# Fitting a nanobody to a nucleotidyltransferase

The surface this nanobody covers on its target, a nucleotidyltransferase, is mostly helical, with one adjoining loop. The helices mix long charged side chains with hydrophobic ones, while the loop carries aromatic and acidic residues.

Target sequence: MKEDSVYLNHILDSIKNVFSDTKNFTLEKFLGNRQVKDAVTRNVEIIGEAVKRLSKETQQDYSDVPWQKIARTRDMLIHHYFDVDDQQLWKIVEDDLPKLKVSIEKILNKNI

Starting nanobody: QVQLQESGGGLVQAGGSLRLSCAAAGRTSSIYAIGWFRQAPGKEREFVGTMNLDYDSTYYADSVKGRFIISRDNAKNTVYLQMNSLKPEDTAVYYCAALAFDEEDMTVSIYWGQGTQVTVSS

A model of the two together, with the target as the first chain:
Amino acid sequence: MKEDSVYLNHILDSIKNVFSDTKNFTLEKFLGNRQVKDAVTRNVEIIGEAVKRLSKETQQDYSDVPWQKIARTRDMLIHHYFDVDDQQLWKIVEDDLPKLKVSIEKILNKNI
Amino acid sequence: QVQLQESGGGLVQAGGSLRLSCAAAGRTSSIYAIGWFRQAPGKEREFVGTMNLDYDSTYYADSVKGRFIISRDNAKNTVYLQMNSLKPEDTAVYYCAALAFDEEDMTVSIYWGQGTQVTVSS
């Protein structure tokens, strides 16, 4: 869908922003840099919001992407139900976002 | 719907240990995080620690780090709080909480237990 393409591009752009903001960072540098932590948090929130806006058809067609996990991570950051684990946020940057980027690029190449 | 029940509270001397349990019932497959909180008399409820099931990780407040350990037994739908080296300032009602995710509307709900009293005497 054309609207899904908009949200998929928002996800991709937000991932690219995170990679730019954390370029050459270590965990220690990340933990000590409030400005970068805030920027990463905001981009993860945008990613989760965009995932919530994707059609159920797209989510089902690409069900190997953990859309549900991505969406509920955003809710943890926004609603502050539990204290935020900055080390876990860094693991998202290192491990989850690169995989998500590849998946989003594949979807955009197939359906645009 | 998720129901939580804490148990294992009681009176213990400073330096002692207790293990609290949080038994979950209902739609337990929707739970993706479990947290422990406590409220001392005349104080606001404060965060103790959490287990995030998506990332298989634990995270603790600074005041309990190194002394408290969260673990789980999936077969029993139960999460534990092992409290070691207890201090009088750990005296509080302890609550477990669960974050549950509705996959259809992508919303999060929080569920609370009734609490269990922990009293640490000096």

All structures and binding outcomes here are computed, and would need experiments to confirm them. Numbering runs sequentially along each chain, without an antibody scheme. Substitutions are always in the binder, and each candidate is built from and compared with the working design, the best so far.

## 1. Y32R and F101I

Could Y32R and F101I cost the binder some grip? Yes, the predicted grip loosens sharply. Y32 in CDR1 and F101 in CDR3 both lie against target R72, and the candidate finds no reliable pose. An arginine at 32 might repel R72, though the paired substitutions blur the cause.

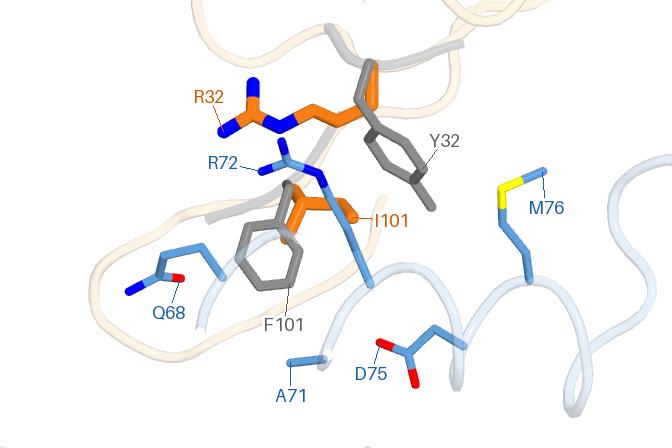
Y32R and F101I overlaid on the earlier pose near target Q68, R72 and M76, with old side chains gray, new ones orange and target residues blue. These views use one predicted model apiece and draw its polar contacts as dashes; the text goes by what most predictions agree on, which may be fewer bonds.

## 2. Y32S and S57I

Judge the Y32S and S57I candidate: does binding drop? Yes, predicted binding drops steeply, leaving the binder's placement uncertain. Serine probably cannot replace Y32's ring against target R72 and M76, and isoleucine lacks the hydroxyl of CDR2's S57, which hydrogen-bonds to target Q88.

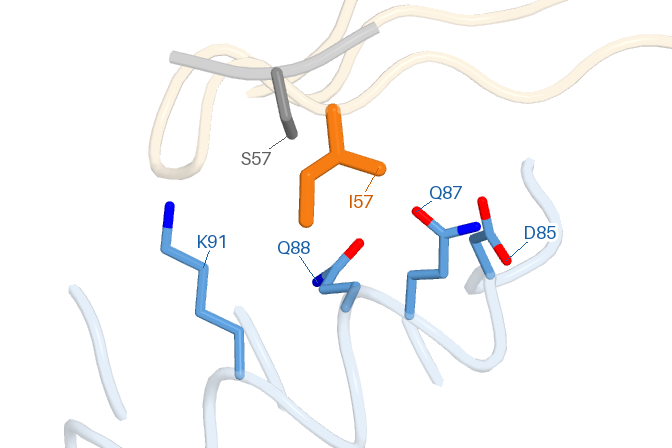
S57I near target D85, Q87, Q88 and K91.

## 3. Y32F, N52W and A97G

After Y32F, N52W and A97G, does the binder attach better? No, it is predicted to attach less well. In CDR2, N52 only grazes target M76, whereas W52 rests against M76, F82 and Q88. But F32 loses target M76, G97 in CDR3 scarcely reaches target F82, and binder Y55 loses its hydrogen bond to target T73. These losses may outweigh the gain.

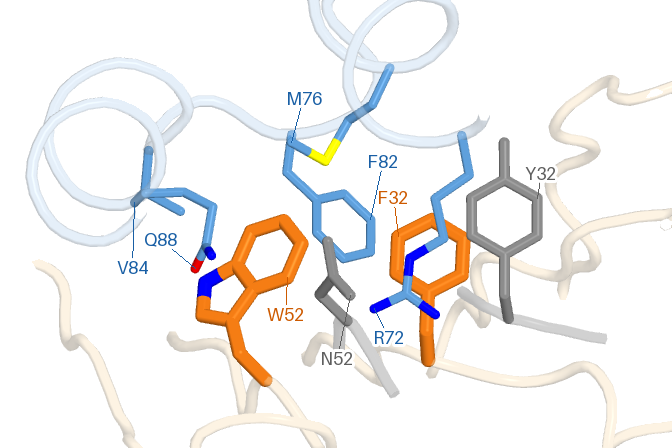
N52W and Y32F with target R72, M76, F82 and Q88.

## 4. D56G

Could D56G weaken the binder's hold? Yes, the modelled hold weakens greatly, and no dependable pose emerges. D56 has no lasting target contact, so contacts don't explain this. Glycine's flexibility may unsettle CDR2.

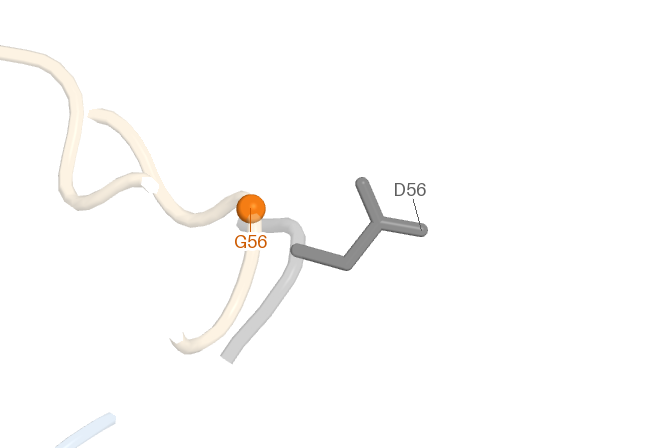
D56G, with no target residue close enough to draw.

## 5. L53W and I110E

Consider L53W with I110E: does binding drop? No, it holds about steady in the prediction. CDR2's position 53 stays clear of the target. CDR3's position 110 trades packing against target Y81 for packing and a hydrogen bond with H79, apparently a fair exchange. Neither substitution is kept.

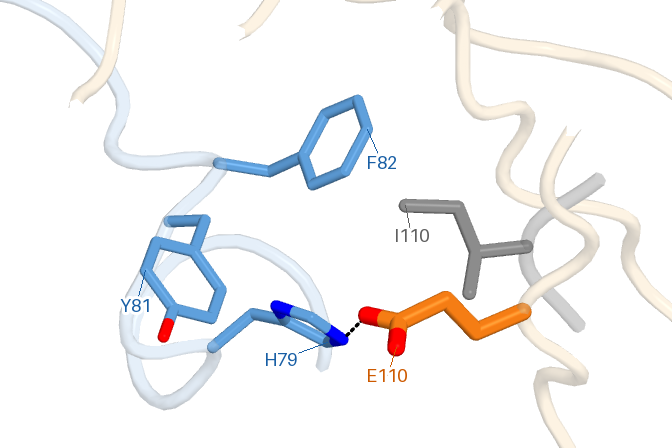
I110E beside target H79, Y81 and F82.

## 6. L53W and I110V

Does the binder attach better with L53W and I110V? No, predicted attachment is about as before. W53 again finds no steady partner, and the smaller V110 meets target H79 instead of Y81. Both positions seem tolerant, and the working design stays unchanged.

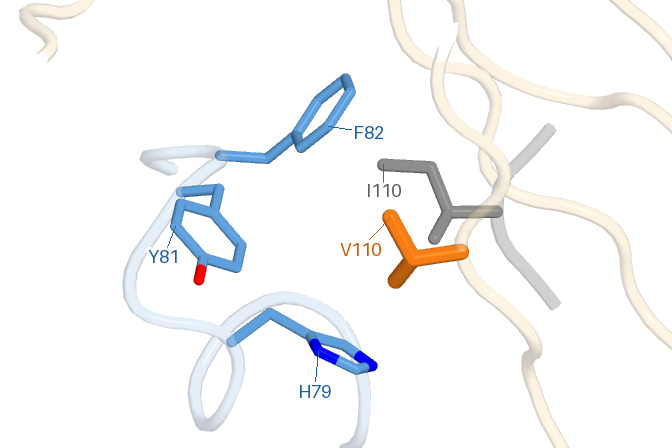
I110V beside target H79, Y81 and F82.

## 7. F101I

Could F101I alone cost some grip? Yes, the computed grip loosens severely. F101 lies against target Q68 and R72, while the isoleucine candidate cannot be placed with confidence. Branching close to the backbone may fit poorly here, however hydrophobic the side chain.

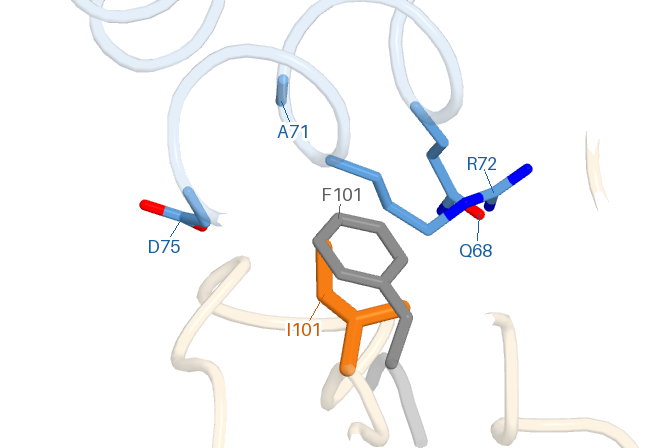
F101I with target Q68, A71, R72 and D75.

## 8. I34R and Y55V

Take I34R with Y55V: does binding fall? Yes, predicted binding falls a long way, with no convincing pose. Y55 in CDR2 spans target K69, Q88 and I92 and hydrogen-bonds to T73, a reach valine lacks. I34 in CDR1 only brushes target F82, but a charge there could disturb the nanobody's core.

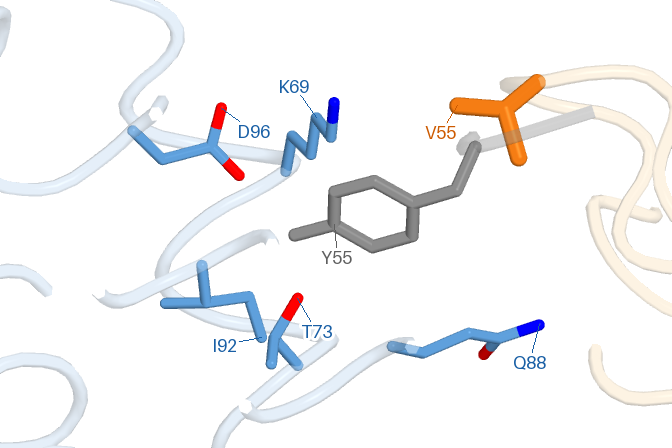
Y55V with target K69, T73, Q88 and I92.

## 9. Y55F, M106N and V108D

Do Y55F, M106N and V108D help the binder attach? No, it is expected to attach far less well, and its pose is unresolved. In CDR3, M106 nestles against target K52, Q68 and A71, and V108 against target D75 and Y81. Polar replacements may spoil that packing, and D108 could repel target D75. F55 also lacks the hydroxyl for target T73.

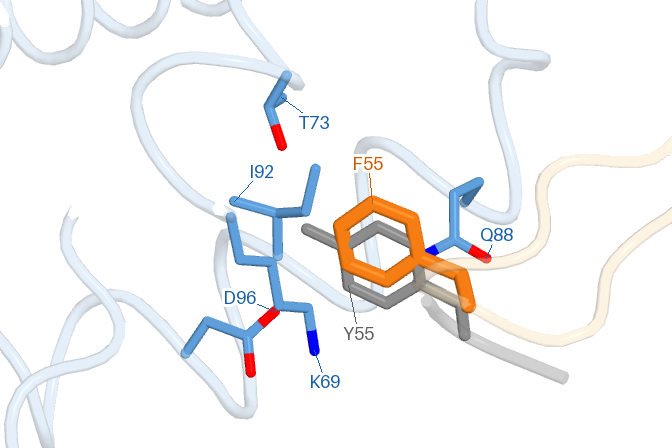
Y55F near target K69, T73, Q88 and I92.

## 10. Y32F, A97G and F101M

Could Y32F, A97G and F101M loosen the grip? No, the predicted grip tightens greatly, and this becomes the working design. F32 keeps target R72 and M76, M101 keeps target Q68 and R72, and G97 lets go of target F82. Binder framework residues F37 and W112 now meet target Y81. Flexible methionine may let the binder settle better, but this comparison alone cannot assign credit.

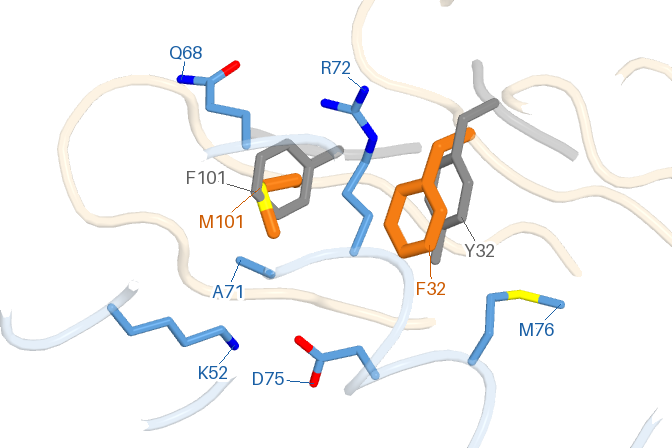
F101M and Y32F with target Q68, R72 and M76.

## 11. L99F

Judge the L99F candidate: does binding drop? Yes, predicted binding drops. L99 in CDR3 touches target M76, H79 and F82, while phenylalanine retains only F82. The rigid ring probably suits this space less well, and leucine stays.

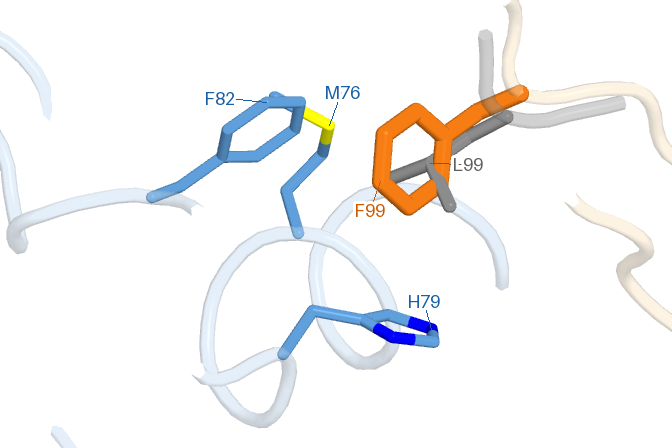
L99F among target M76, H79 and F82.

## 12. E103D

Does the binder attach better after E103D? No, modelled attachment is much the same, and E103 stays. Either residue at this CDR3 position makes a backbone hydrogen bond with target Q68, which probably makes side-chain length unimportant.

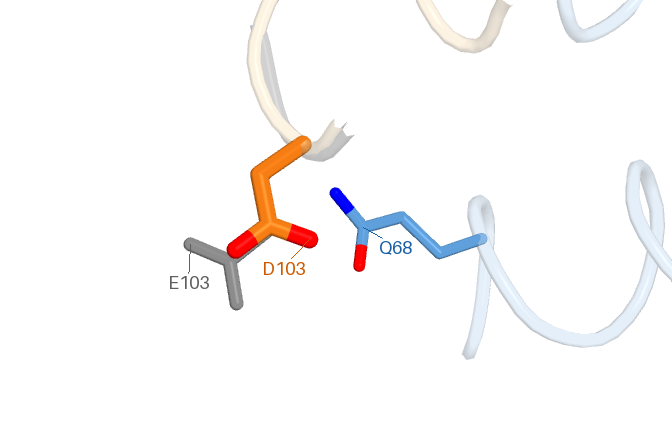
E103D beside target Q68.

## 13. N52W

Could N52W cost the binder some grip? No, the predicted grip tightens, and W52 is carried forward. Where asparagine skims target M76, tryptophan spreads across T73, M76, V84, Q88 and I92, plausibly burying a largely hydrophobic patch. This design differs from candidate 3 only in having M101, so methionine is favored over phenylalanine in this setting, and W52's benefit seems to depend on context.

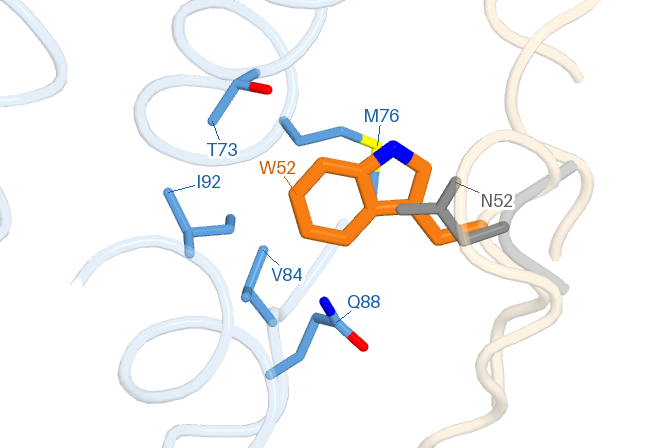
N52W with target T73, M76, V84, Q88 and I92.

## 14. T58I

Consider T58I: does binding decline? No, computed binding holds roughly level, and T58 remains. This CDR2 threonine hardly reaches target D85, and isoleucine makes no lasting contact, so little seems at stake.

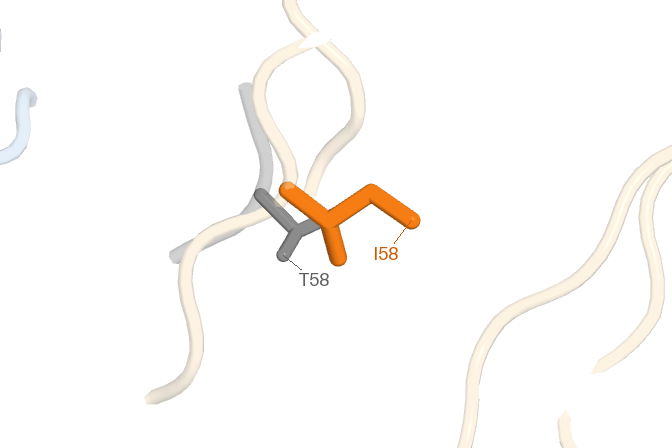
T58I, with no target residue near enough to show.

## 15. Y55F, M101F and M106G

Is attachment better after Y55F, M101F and M106G? No, it is predicted to be far worse. F55 loses the hydrogen bond that Y55 now makes with target D96. G106 gives up methionine's packing against target K52, W67 and Q68, along with the backbone hydrogen bond to K52. F101 still meets target Q68 and R72, but any of these substitutions could contribute.

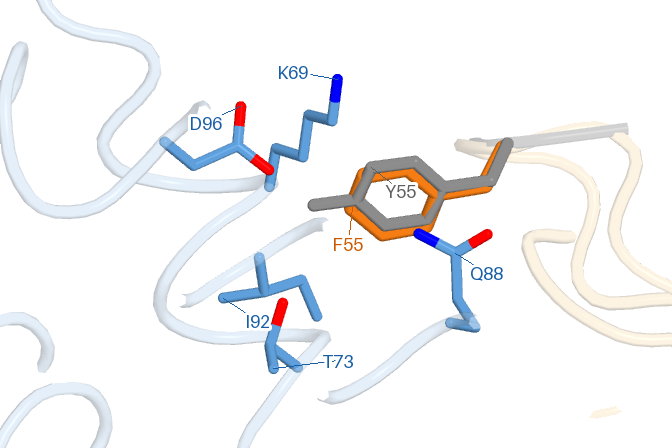
Y55F with target K69, Q88, I92 and D96.

## 16. T50S, W52R and E104D

Could T50S, W52R and E104D weaken the hold? Yes, the predicted hold weakens drastically, leaving no trustworthy pose. In the working design, T50 in CDR2 touches target F82, and E104 in CDR3 makes a backbone hydrogen bond with target K56. Putting a charge on W52's hydrophobic patch is a likely cause, though it is not tested alone.

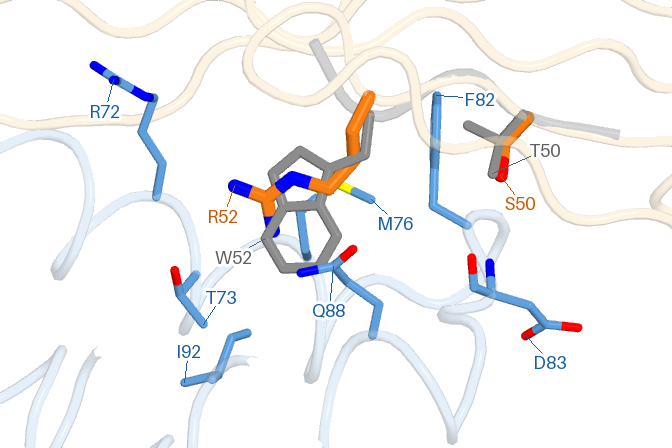
W52R and T50S overlaid on the earlier pose near target M76, F82, Q88 and I92.

## 17. G35T and Y59V

Judge G35T with Y59V: does binding drop? No, predicted binding climbs, and both are kept. G35 in CDR1 only grazes target F82, whereas T35 presses against Y81 and F82 and hydrogen-bonds to Y81's backbone. V59 in CDR2 preserves tyrosine's contacts with target D83, V84 and D85, and binder T50 gains a hydrogen bond to target D83's backbone. Together, the pair seems to fit the loop more snugly.

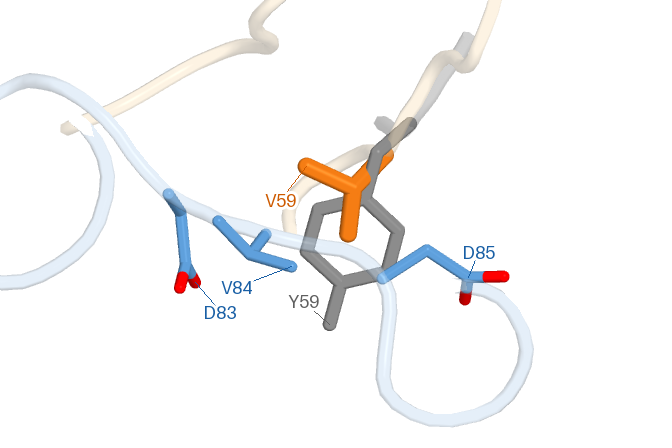
Y59V beside target D83, V84 and D85.

## What this target wants

The best design is candidate 17, carrying Y32F, G35T, N52W, Y59V, A97G and F101M. It has a confidently modelled interface and is predicted to bind far better than the start.

Final sequence: QVQLQESGGGLVQAGGSLRLSCAAAGRTSSIFAITWFRQAPGKEREFVGTMWLDYDSTVYADSVKGRFIISRDNAKNTVYLQMNSLKPEDTAVYYCGALAMDEEDMTVSIYWGQGTQVTVSS

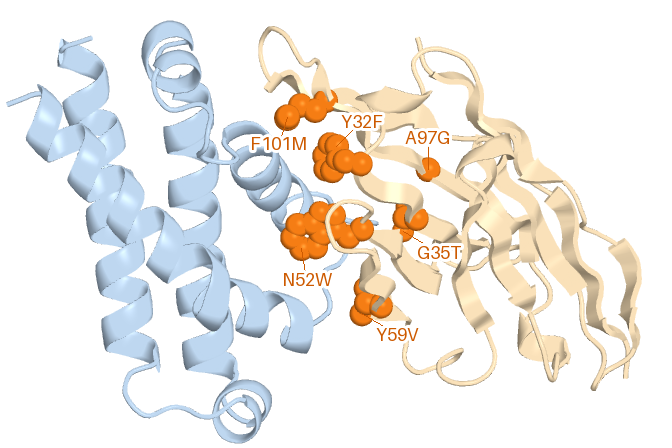
The final complex, with the target pale blue, the binder pale orange and side chains that differ from the start as orange spheres.

Along the helices, the predictions favor large hydrophobic side chains: an aromatic ring at 32 against target R72 and M76, tryptophan at 52 over target M76 and I92, and tyrosine at 55 with its hydroxyl toward target D96. Methionines at 101 and 106 suit the surface around target Q68.

At the target's Y81 and F82 loop, they favor compact residues backed by framework aromatics: threonines at 35 and 50 to bond with the backbone, leucine at 99, and valine at 59. Several of these preferences rest on grouped substitutions.

Binder positions 53, 58, 103 and 110 tolerate the changes tried. The predictions disfavor isoleucine at 101, phenylalanine at 99 and glycine at 56. Less certainly, they also disfavor arginine at 32, 34 or 52, and small or polar replacements at 32, 55, 106 or 108.